Edits to a nanobody against prefoldin subunit 6

The target was prefoldin subunit 6: MSDLAAAYQALQSELEVLVIARQKLETQLQENKIVSEEFSELKEDTQVYKLTGNVLLPVEQSEANSNVAKRLEFIQTEIGRCENNLKAKQQEQEKLRAELIKLRGAQ

The starting nanobody, numbered sequentially along its chain, was: AVQLQASGGGFVQPGGSLRLSCAASGFKFHIFSMGWFRQAPGKEREFVSAIRPGDGSTYYADSVKGRFTISRDNSKNTVYLQMNSLRAEDTATYYCAALFPIGDDSFYAVYWGQGTQVTVSS

This is the structural model for those sequences.
């Protein structure tokens, strides 16, 4: 009884962490979409620079746009992984809930 | 039109302080990270500090940590740089820029100001 209830509670905590992680990723996706739209409206002659660490180097706008698209794809992929983990944990939790109900009914 | 107007530079003695301001217009200030860069004569432009939108997380080059403080006021579309304990090596033209993150420690700088001169000399 208490071992099943503890496992159920641990899964609930894991689900809460995943829900928070998904919300953070969704916020990042929306922010990056908005900035990507600003990026796509740059004048053709605007020089874009990439900063990595302390190094600032010019880059072609086409390269910059490709990397912005890759970042959006990465965030979408991470949301998908998070949603798959949520689905798996929710299925596991439902199995534990059913076991707890059966134990209470046997009493 | 996009404008980033930096001001607040000047002449100051070593150990002194200055506060730079950068007023922004013509873009959605509240969704961009904002940064400060500097360029001394004969050197490449280097990163000084940045501040994220939203949570306001701040980043500093090692050479300025503990001496400089970046802040922003979204209601005024303005980013600030408080520079304390100034040294001769801080002498440079200081530029503000609008930044778009592309990874953990990488940004694109897409809009630039004209800069403001800071001179630290005895």

All structures and effects on binding were computed rather than measured.

(1) The S106->I and A109->K change was predicted to hurt binding severely. Binder S106 had hydrogen-bonded to target T52, and the backbone of A109 had paired with that of target Y49. The mutant could not be placed reliably, which left the cause uncertain, and the starting sequence remained the working design.

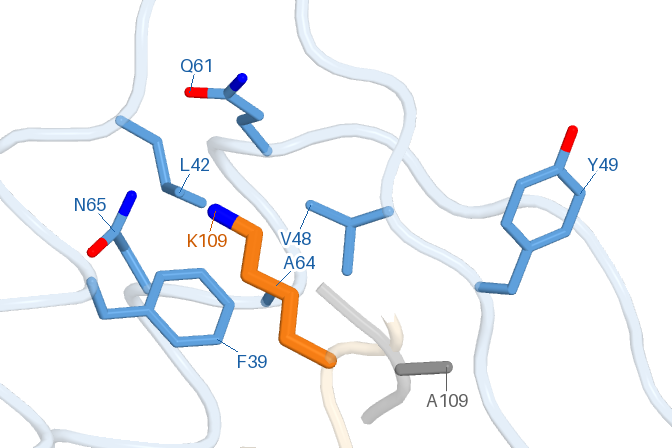
A109->K laid onto the earlier pose near target V48 and Y49, with the old side chain gray, the new one orange and target residues blue. Throughout, dashed lines are the polar contacts of just the one model drawn; only those that persist from model to model count as bonds in the text.

(2) F32->Y with P101->R probably made no difference to predicted binding, and neither was kept. In CDR1, tyrosine lay against target E38 as phenylalanine had, while in CDR3, arginine only grazed target N32, like the proline before it.

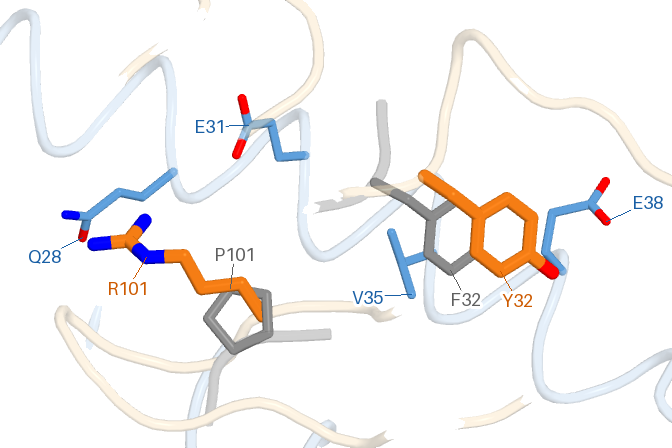
F32->Y and P101->R with target E31, V35 and E38.

(3) With I31->S and F100->P in place, the nanobody was modelled to bind more loosely, and both were discarded. Binder position 31 still met target I34, and position 100 still met target V35 and F39. The smaller side chains may have covered this nonpolar helical surface less fully.

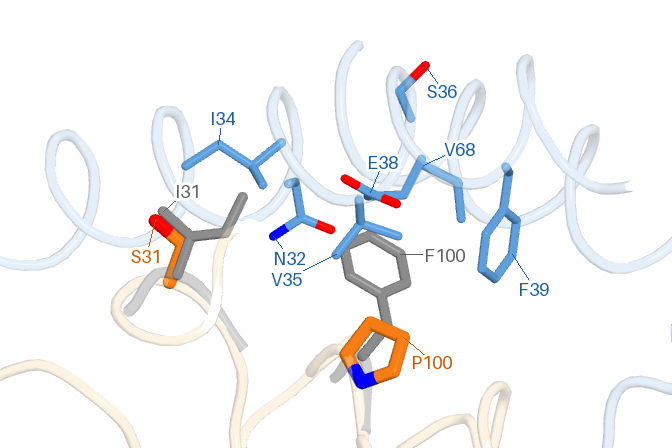
F100->P and I31->S with target I34, V35 and F39.

(4) All told, the F32->K and Y108->L mutant was expected to bind no differently, and was set aside. K32 formed a salt bridge with target E38. L108 kept the tyrosine's contacts with target F39, V48, K50 and A64, but lost V59, V68 and a hydrogen bond to N67. Gain and loss may have cancelled.

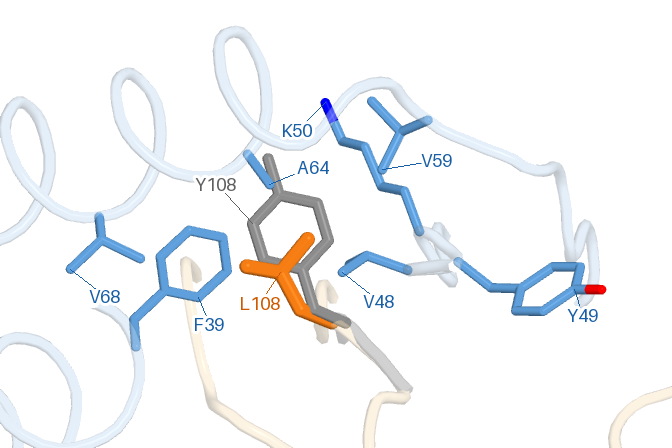
Y108->L with target F39, V48, K50 and A64.

(5) Next came I102->W, A109->S, V110->I and Y111->H. Predicted affinity worsened, and none was retained. The original CDR3 residues had touched target K50, Y49, F39 and L42, but without a dependable model of the mutant complex, the loss could not be traced.

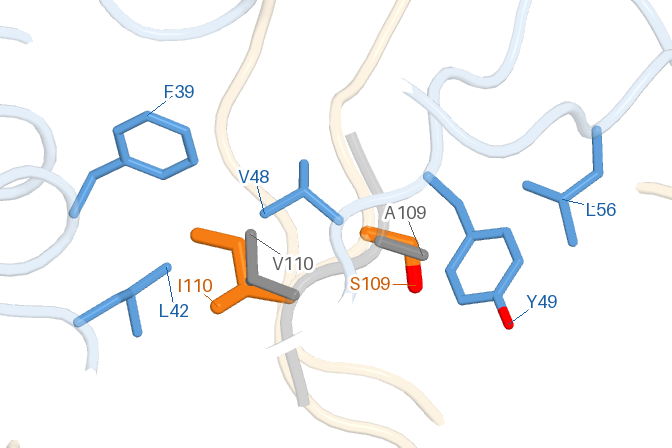
V110->I and A109->S with target F39, L42 and Y49.

(6) The D105->S and Y108->A change was computed to hurt binding, and was dropped. Alanine touched only target L42, giving up the tyrosine's broad footprint, while S105 paired with the backbone of target L51. The nanobody shifted, and CDR1 lost contacts with target I34 and E38, suggesting that a bulky residue at 108 had anchored it.

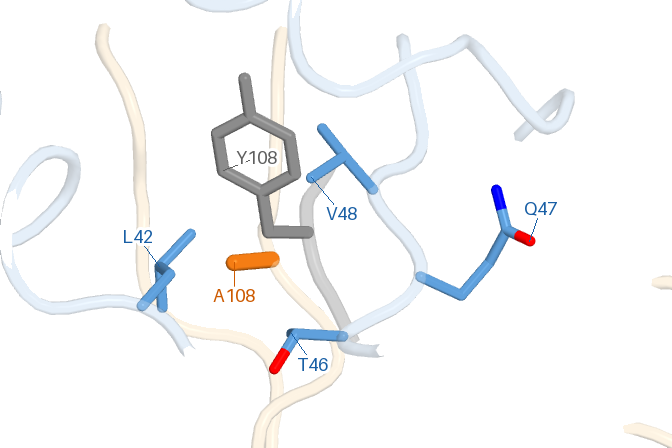
Y108->A near target L42 and V48, with the old binder laid onto the new pose.

(7) F32->Y with Y108->L probably improved binding, by prediction, and this mutant became the working design. Y32 now hydrogen-bonded to target E38 and reached V35, consistent with a hydroxyl serving the carboxylate and a ring covering the helix. L108 held a smaller patch than tyrosine, comprising target V48, K50 and A64. Each edit had appeared earlier in a neutral pair, so neither could take sole credit.

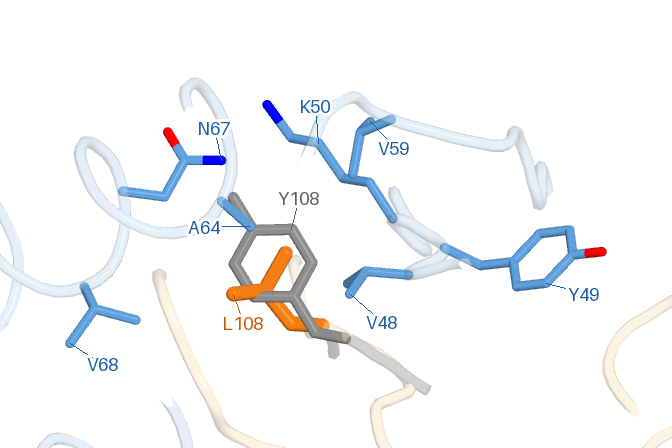
Y108->L with target V48, K50 and A64.

(8) Once D105->I and F107->Y were introduced, the nanobody was predicted to bind as before, and the working design stood. I105 added a contact with target T52, but the two positions kept their backbone hydrogen bonds to target G53 and L51, which require no particular side-chain group.

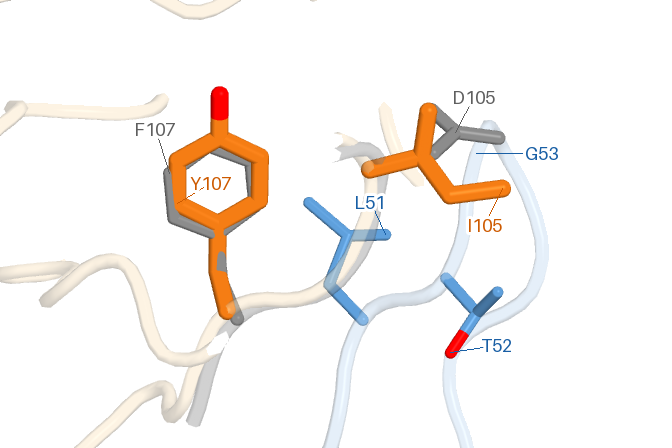
F107->Y and D105->I with target L51, T52 and G53.

(9) Overall, the mutant carrying K28->T, I31->A, G54->S and G103->F was modelled to bind more strongly, and all four edits were carried forward. T28 stayed against target I34 and added backbone and side-chain hydrogen bonds to E38. In CDR2, S54 made the same two kinds of bond to target E31, where glycine had made no lasting contact. A31 lost target V35, and F103 found no stable partner. Hydroxyls engaging the two glutamates offered a plausible explanation, although no edit was isolated.

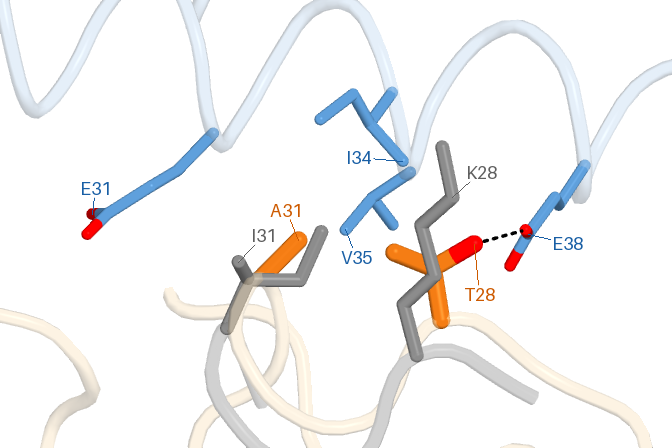
I31->A and K28->T with target E31, I34 and E38.

(10) S54->G, F100->L, I102->L and A109->P followed. Predicted affinity fell sharply, and the set was rejected. G54 kept only the backbone bond to target E31. L100 exchanged target N32, V68 and R71 for F39, and L102 lost target N67. Proline, which has no amide hydrogen, no longer paired with target Y49, perhaps loosening CDR3 from the strand.

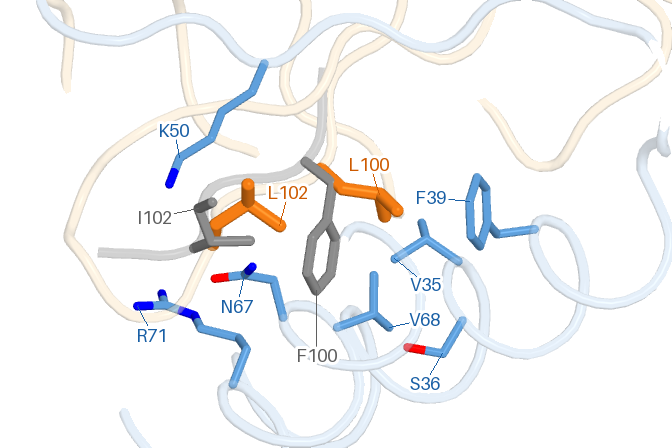
F100->L and I102->L with target V35, F39, K50 and R71.

(11) The T28->Y and A109->W change was predicted to hurt binding greatly, and was not kept. Y28 lost the threonine's side-chain hydrogen bond to target E38. W109 preserved the backbone pairing and lay against target Y49 and L56, but framework W112 lost its own contact with L56, possibly crowded out by the new ring.

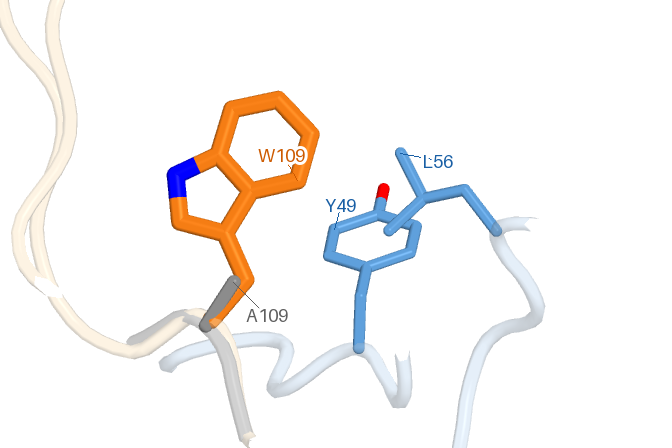
A109->W with target Y49 and L56.

(12) F107->D with L108->D probably impaired binding, by a large computed margin, and both were discarded. D107 lost the backbone bond to target L51. D108 formed a salt bridge with target R71 but left the leucine's site on F39, V48, K50 and A64. Carboxylates are costly to bury, which likely made them unsuitable for this largely nonpolar surface.

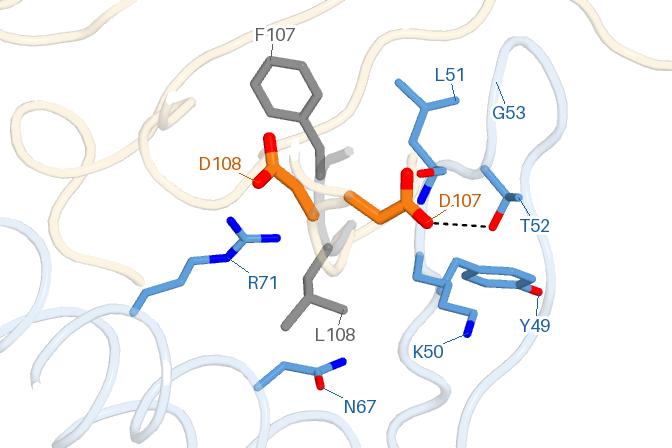
L108->D and F107->D with target K50, L51 and R71.

(13) With F107->Y and L108->Y in place, the nanobody was expected to bind as before, so the working design was unchanged. Y107 met target L51 just as phenylalanine had. Y108 regained target V59, V68 and the hydrogen bond to N67, yet leucine apparently already supplied the packing that mattered.

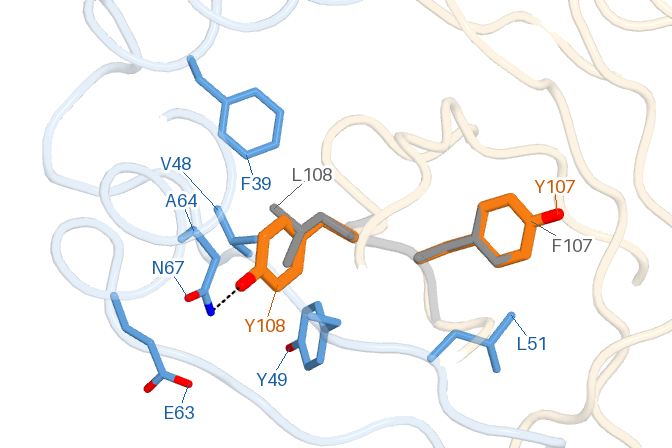
L108->Y and F107->Y with target F39, L51 and N67.

(14) All told, the P101->F and F107->Y mutant was predicted to bind more strongly, and became the working design. Where proline had only brushed target R71, F101 rested against it, as aromatic rings often do with arginine, and the backbone of binder I102 gained a hydrogen bond to the same residue. Y107 kept the existing contacts with target L51 and had twice appeared in neutral mutants, making F101 the likelier contributor, though it was never tested alone.

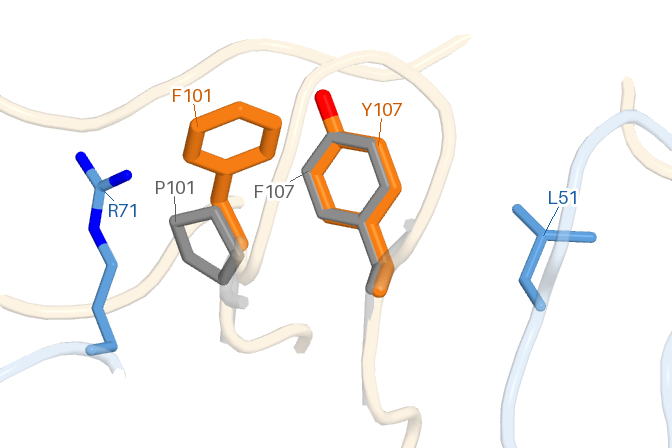
F107->Y and P101->F with target L51 and R71.

(15) For F100->Q with S106->Q, predicted affinity was maintained, and neither edit was taken up. Q100 lost target V68 and R71 but stayed on V35 and hydrogen-bonded to N32. Q106 settled against target K50 and T52, which serine had only skimmed. These additions may have offset the missing ring.

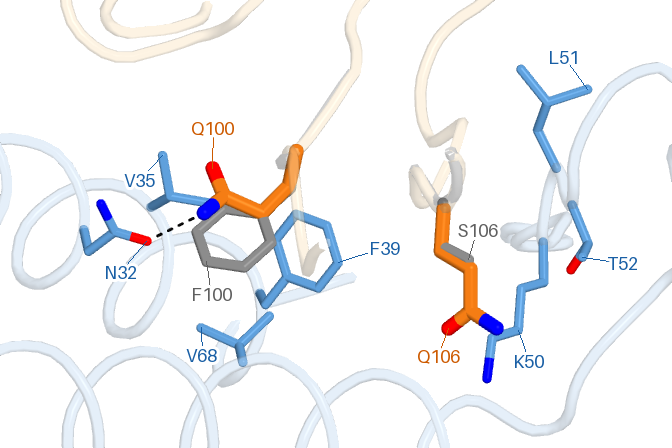
F100->Q and S106->Q with target N32, V35, K50 and T52.

(16) The F100->S and A109->Y change was computed to hurt binding severely, and was rejected. S100 touched target F39 instead of N32, V35, V68 and R71, and binder I102 lost its bond to R71. Y109 kept its backbone pairing and added contacts with target Y49, L51 and L56. Lost helix coverage, bulk at 109, or both could have been responsible.

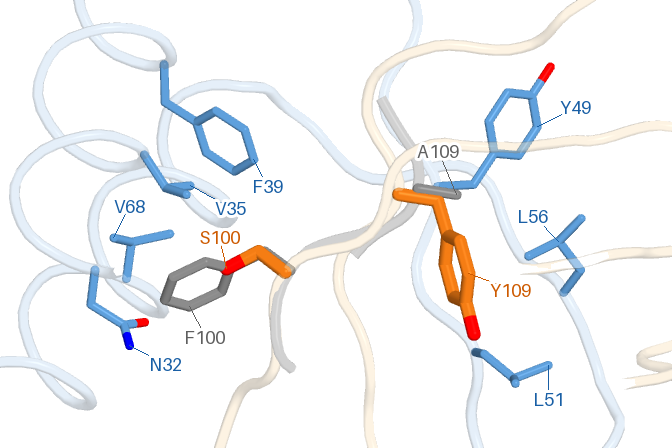
A109->Y and F100->S with target V35, F39, Y49 and L56.

The best design was mutant 14, predicted to bind far better than the start. It carried K28->T, I31->A, F32->Y, G54->S, P101->F, G103->F, F107->Y and Y108->L: AVQLQASGGGFVQPGGSLRLSCAASGFTFHAYSMGWFRQAPGKEREFVSAIRPSDGSTYYADSVKGRFTISRDNSKNTVYLQMNSLRAEDTATYYCAALFFIFDDSYLAVYWGQGTQVTVSS

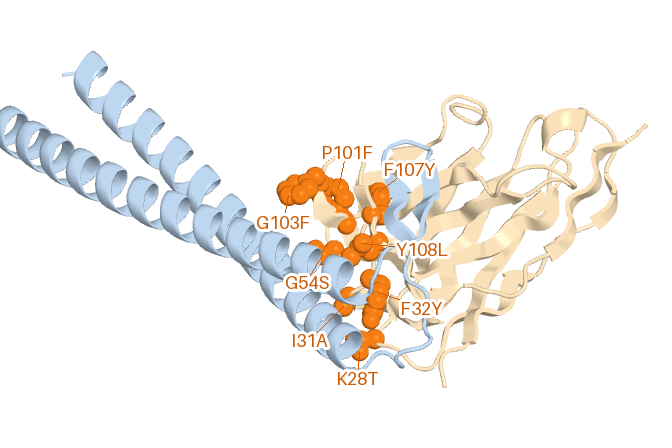
The final complex, with the target pale blue, the binder pale orange and side chains that differ from the start as orange spheres.

The predictions favored a binder that engaged both the helices and the strands of the target. On the helices, they favored hydroxyl side chains at binder positions 28, 32 and 54 to meet target E38 and E31, an aromatic ring at 101 beside target R71, and phenylalanine or glutamine at 100 to span target N32 and V35. Along the strand, they favored backbone pairing from binder 107 and 109 to target L51 and Y49, with an aromatic residue at 107, leucine or tyrosine at 108, and alanine at 109. Binder V110, Y111 and framework F37, F47 and W112 supplied the surrounding nonpolar contacts. The choices to avoid, each seen only alongside other edits, were aspartate at 107 or 108, alanine at 108, proline, leucine or serine at 100, and replacement of A109, which accompanied weaker predicted binding every time.